The target is a bacterial acyl carrier protein: MTKEKFLEHLEDALQLDYKLSIDANLEDIEEYDSLGLISVIALYNHLFNVNIPGKILRECKNINDLIALIPSEHLES

The starting design is a 75-residue minibinder: SPREILEGQMERLRRKLPRISNNVARAYGLKLPSEGPPSPDQAAALNKAMPEYMRQEGLEEAADVYKAILRDDAQ

Predicted structure:
Amino acid sequence: MTKEKFLEHLEDALQLDYKLSIDANLEDIEEYDSLGLISVIALYNHLFNVNIPGKILRECKNINDLIALIPSEHLES
Amino acid sequence: SPREILEGQMERLRRKLPRISNNVARAYGLKLPSEGPPSPDQAAALNKAMPEYMRQEGLEEAADVYKAILRDDAQ
Repeated sequence: MTKEKFLEHLEDALQLDYKLSIDANLEDIEEYDSLGLISVIALYNHLFNVNIPGKILRECKNINDLIALIPSEHLES
Repeated sequence: SPREILEGQMERLRRKLPRISNNVARAYGLKLPSEGPPSPDQAAALNKAMPEYMRQEGLEEAADVYKAILRDDAQ
């Protein structure tokens, strides 16, 4: 999966009506709240068969932090 | 208003429920039907597990919104 494709999945999980920049800060995304986070947990489970704890996701600050959580065998350059 | 904010959050969470429910069912060993609504017993088990799962992940607000959905659906 490419980083670009992951962003499309993330936009869908957060139900955004706009495209995310790879440089985006999560604090600027209103939808990255308690309701958004539970959907993102489900996204990582669905796409990569991993369970990322909500605490870890709350500690992320930007899109690159989320990409870093993708198992390396699933990420393409 | 607080009520309008809550109703908006309930709408947001309802839209996310299919994906979340599958994840919770897997985590708690619950069976859900592939088509159609769950049985009353399956629904009861899921409704109990959902807020617990959300709280375990530190997502207390999501758990409260889910309980509001349950109260609204009971009416």

The site centers on a helical stretch of the target that displays nonpolar L35, L37, I38, I41 and A42. Around it lie the target's acidic D12, E31 and D33, polar Q15, S34, S39, N45 and N49, and a helical segment bearing G54 and R58. All structures and effects on binding described here are computed predictions, not measurements.

The first design makes the substitution R19L in binder helix 1, where arginine forms a salt bridge with target D12 and rests against A42. Does this raise, lower or preserve binding?

Result: It raises predicted binding greatly, and R19L is carried forward as the running best. Leucine gives up the salt bridge and sits against target S39 and A42. A compact nonpolar side chain probably suits this surface better than a long charged one.

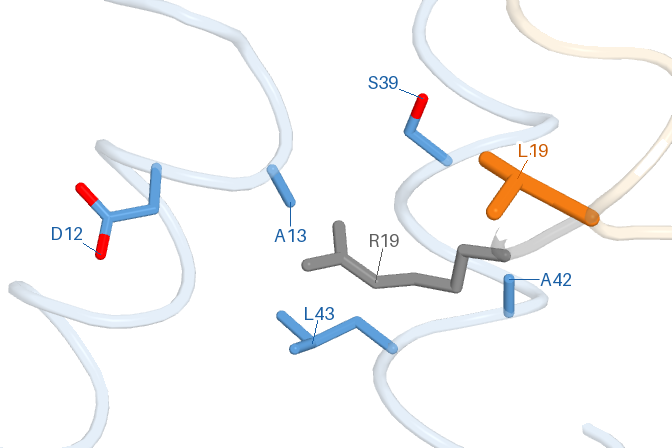
R19L near target D12, A13, S39, A42 and L43, with the old side chain gray, the new one orange and target residues blue. In every panel, a dashed line is a polar contact in that particular model; the text follows the consensus of the predictions, so the two can differ.

Binder R26, in helix 1, hydrogen-bonds to target N45 in the starting design but has no steady partner in the running best. If we introduce R26K, should we expect improvement?

Result: Yes, a large improvement is expected, and R26K joins the running best. Lysine hydrogen-bonds to target N45 and N49, perhaps because its shorter reach fits these amides. Contacts also shift along the helix, where binder R12 and R15 engage target Q15.

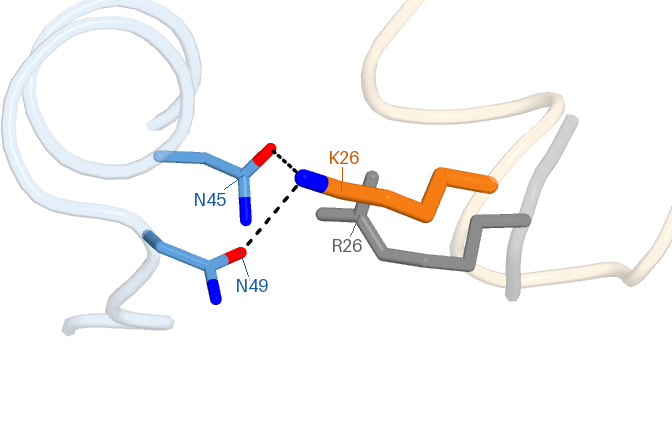
R26K near target N45 and N49, with the old binder laid onto the new pose.

Binder L19 now lies against target A42, L43 and H46. Is L19I likely to hurt the interaction?

Result: Yes, it is predicted to hurt badly. Isoleucine keeps only target A42. Branching closer to the backbone seems to put its bulk in the wrong place to reach L43 and H46.

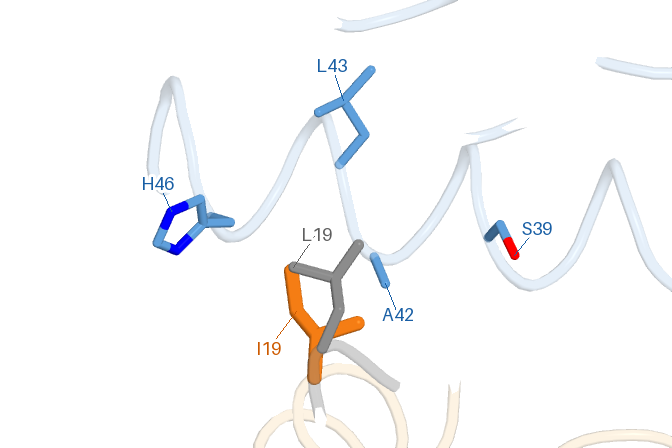
L19I with target S39, A42, L43 and H46.

Binder M54, in helix 2, leans on target I38. Claim: the M54Q design and the running best bind about equally. True or false?

Result: False; the design is predicted to bind far worse. Glutamine still touches target I38, but its polar amide is presumably a poor partner for that hydrocarbon side chain.

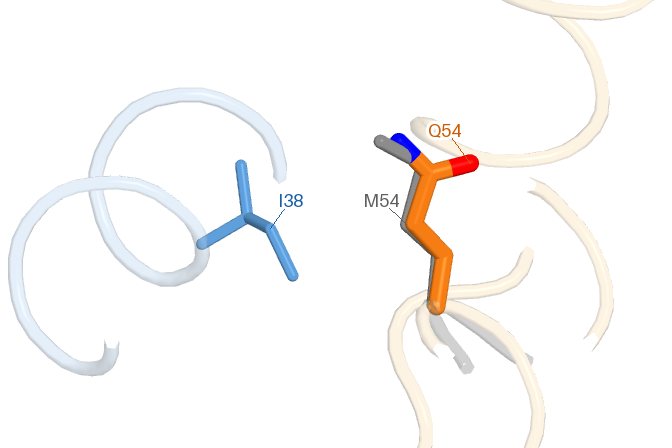
M54Q beside target I38.

In helix 1, binder K16 forms a salt bridge with target D12, hydrogen-bonds to its backbone, and touches A13 and Q15. Does the charge reversal K16D strengthen binding?

Result: No, predicted binding stays about the same, and lysine is retained. Aspartate hydrogen-bonds to target S39, while binder R15 takes over the bonds to target D12. That handover may explain why the reversal is tolerated.

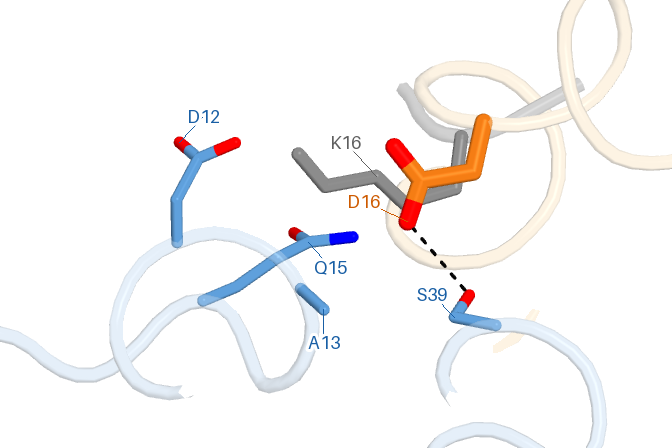
K16D with target D12, A13, Q15 and S39.

M54V shortens the binder methionine that meets target I38. Does it raise, lower or preserve binding?

Result: It lowers predicted binding sharply. The binder cannot be placed reliably, so there are no new contacts to interpret. Valine may be too short, or less favorable within helix 2.

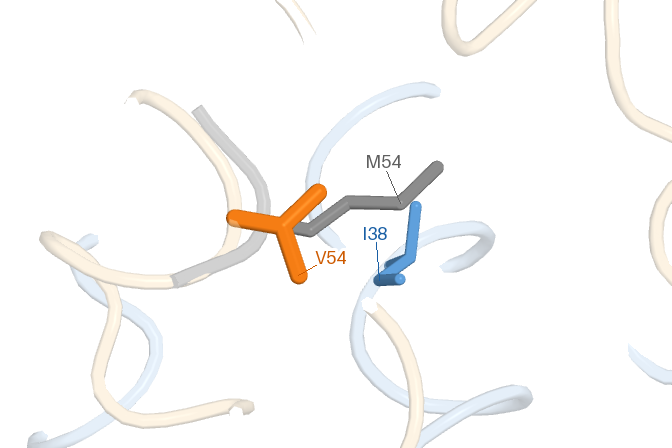
M54V beside target I38.

L19S puts a small polar residue where the binder's leucine meets target A42, L43 and H46. Should we expect improvement?

Result: No, expect a steep decline. Serine only grazes target A42, and binder R12 and R15 lose their contacts with target Q15. As with isoleucine, the likely cost is leaving leucine's patch poorly covered.

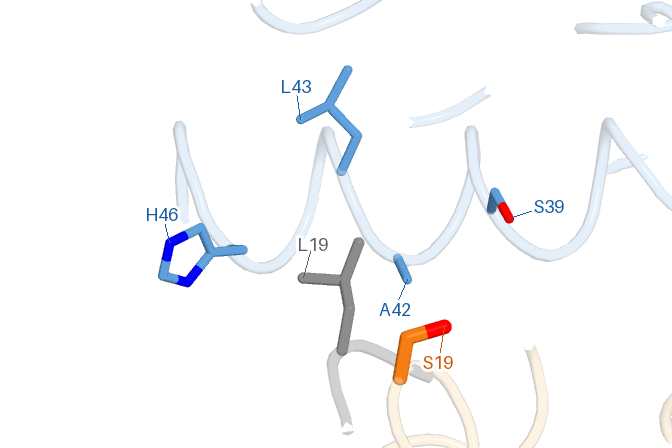
L19S with target S39, A42, L43 and H46.

Binder E57, in helix 2, lies against target I41 and hydrogen-bonds to the backbone of G54, while its own backbone bonds to target R58. Is E57T likely to hurt the interaction?

Result: Yes, a large loss is predicted. Threonine makes only backbone-to-backbone hydrogen bonds, with target G54 and K55, and the I41 and R58 contacts disappear. It appears too short to do glutamate's job.

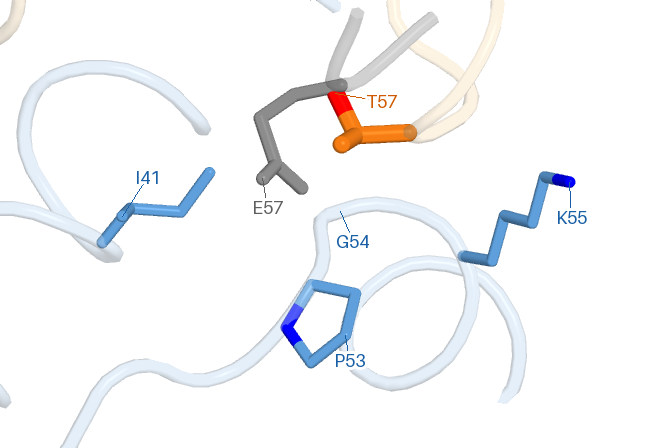
E57T with target I41, P53, G54 and K55.

K16I places a nonpolar side chain where the binder's lysine meets target D12, A13 and Q15. Claim: this design and the running best bind about equally. True or false?

Result: False; its modelled binding is far worse. Isoleucine rests on target S39, and this time no neighbor takes over the bonds to D12. These polar surroundings probably call for a side chain that can hydrogen-bond.

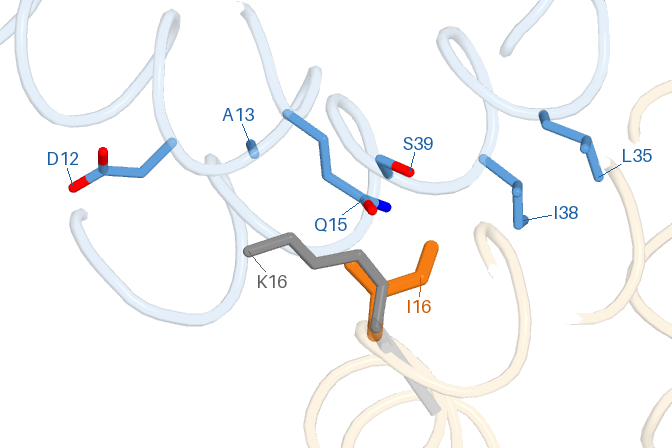
K16I with target D12, A13, Q15, L35, I38 and S39.

Binder R12, in helix 1, forms a salt bridge with target D33, touches L35, and shares hydrogen bonds involving backbone atoms with Q15 and E31. Does R12Y strengthen binding?

Result: No, predicted binding gets much weaker. Tyrosine touches target Q15 and L35 and hydrogen-bonds to S39, but the links to E31 and D33 vanish, as do binder K16's bonds to target D12. Positive charge likely matters along this acidic edge.

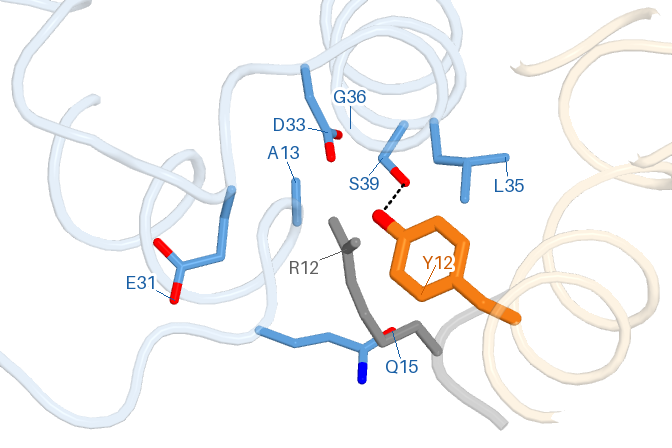
R12Y with target A13, Q15, E31, D33, L35, G36 and S39.

Binder I20, in helix 1, nestles against target I38 and S39. Does I20Y raise, lower or preserve binding?

Result: It lowers computed binding greatly. Tyrosine reaches target I38 and I41, but binder K16 trades its bonds to target D12 for contact with L35 and I38. The bulky ring may push the helix out of its favored position.

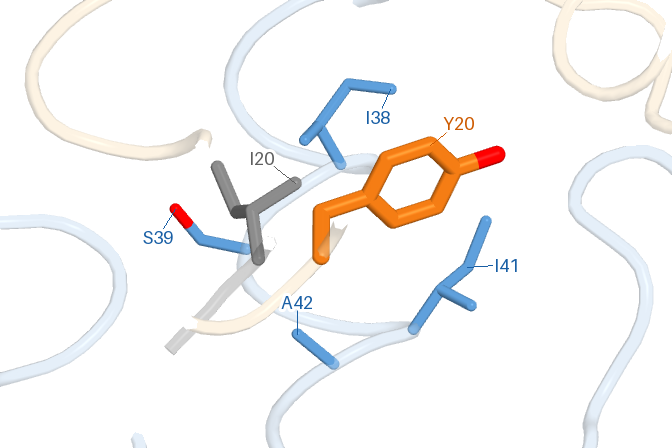
I20Y with target I38, S39, I41 and A42.

E57S trims the binder glutamate that contacts target I41, G54 and R58. If we introduce it, should the binder improve?

Result: No, expect a large decline. Serine is left with a backbone-to-backbone hydrogen bond to target G54. Since unbranched serine suffers as threonine does, lost length is a likelier cause than branching.

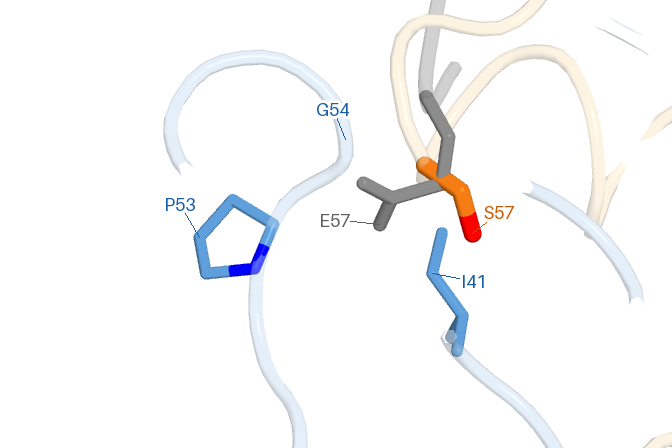
E57S with target I41, P53 and G54.

K16R keeps a positive charge where the binder meets target D12, A13 and Q15. Is it likely to hurt the interaction?

Result: No, the predicted interaction stays about the same, and the running best keeps lysine. Arginine reproduces lysine's contacts, including the salt bridge to target D12, which plausibly makes them interchangeable here.

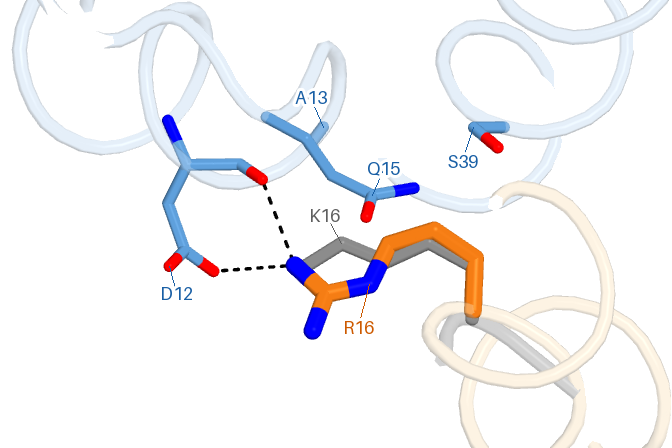
K16R with target D12, A13, Q15 and S39.

Binder N23, in helix 1, touches target A42 and N45. Claim: the N23T design and the running best bind about equally. True or false?

Result: False; the design is predicted to bind better, and N23T joins the running best. Threonine keeps those contacts and adds a hydrogen bond to target N45, while binder Y53 gains contact with target I41. Its methyl and hydroxyl groups seem suited to this border between nonpolar and polar surface.

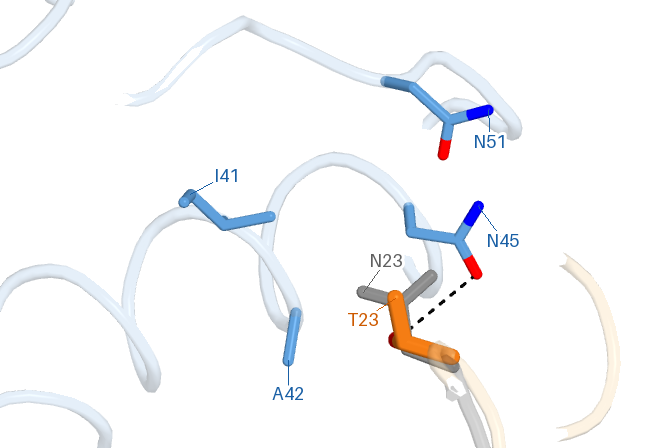
N23T with target I41, A42, N45 and N51.

E57Q removes the charge from the binder residue that contacts target I41, G54 and R58. Does it strengthen binding?

Result: No, predicted binding is about unchanged, so glutamate stays. Glutamine makes the same contacts. Together with the serine and threonine designs, this suggests that reach and hydrogen bonding matter more here than charge.

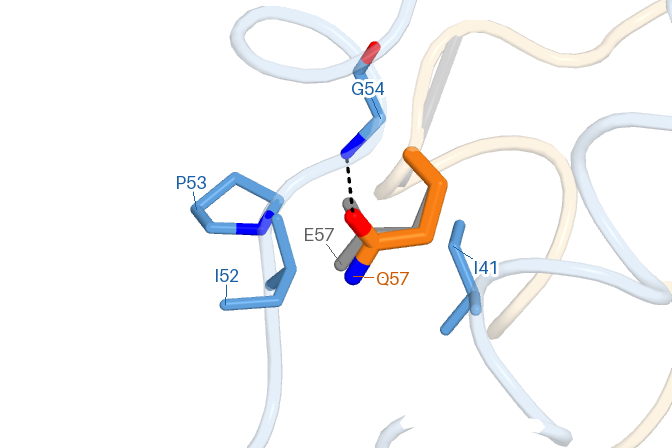
E57Q with target I41, I52, P53 and G54.

Binder A62, in helix 3, touches target S34 and bonds to it through its own backbone. Does A62S raise, lower or preserve binding?

Result: It preserves predicted binding, and alanine stays. Serine adds hydrogen bonds to target S34 and the backbone of L35. These bring no evident gain, possibly because they only replace bonds to water.

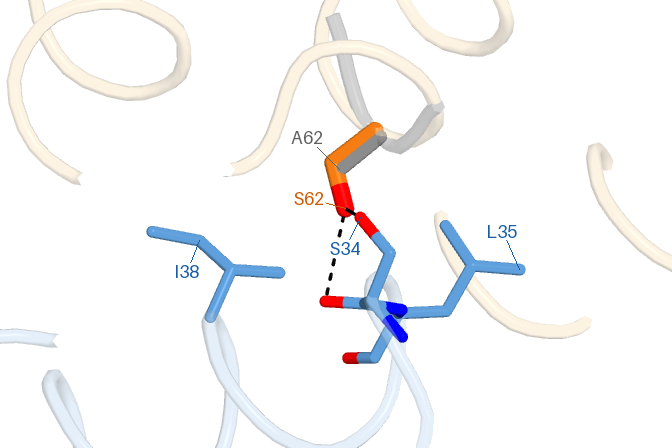
A62S with target S34, L35 and I38.

The best design overall carries R19L, N23T and R26K, and is predicted to bind far better than the start, with a confidently modelled interface: SPREILEGQMERLRRKLPLISNTVAKAYGLKLPSEGPPSPDQAAALNKAMPEYMRQEGLEEAADVYKAILRDDAQ

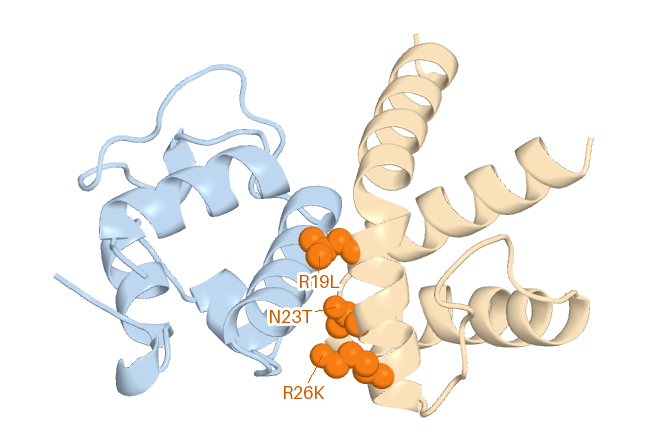
The final complex, with the target pale blue, the binder pale orange and the side chains of R19L, N23T and R26K as orange spheres.

Against this target, the predictions favor a nonpolar center with well-placed polar contacts around it. Binder I20, Y53, M54 and L59 gather around target I38, while binder L13 and V65 cover target L35. Along helix 1, the favored choices are leucine at 19 against target A42 and H46, threonine at 23 and lysine at 26 for the target's asparagines, and arginine at 12 for target D33. Binder position 16 accepts lysine, arginine or aspartate, 57 favors the length of glutamate or glutamine, and 62 takes alanine or serine.

The predictions argue against tyrosine at binder positions 12 and 20, isoleucine at 16, arginine, isoleucine or serine at 19, glutamine or valine at 54, and short side chains at 57. They favor matching shape and reach as well as polarity, since even exchanging leucine for its isomer can be costly.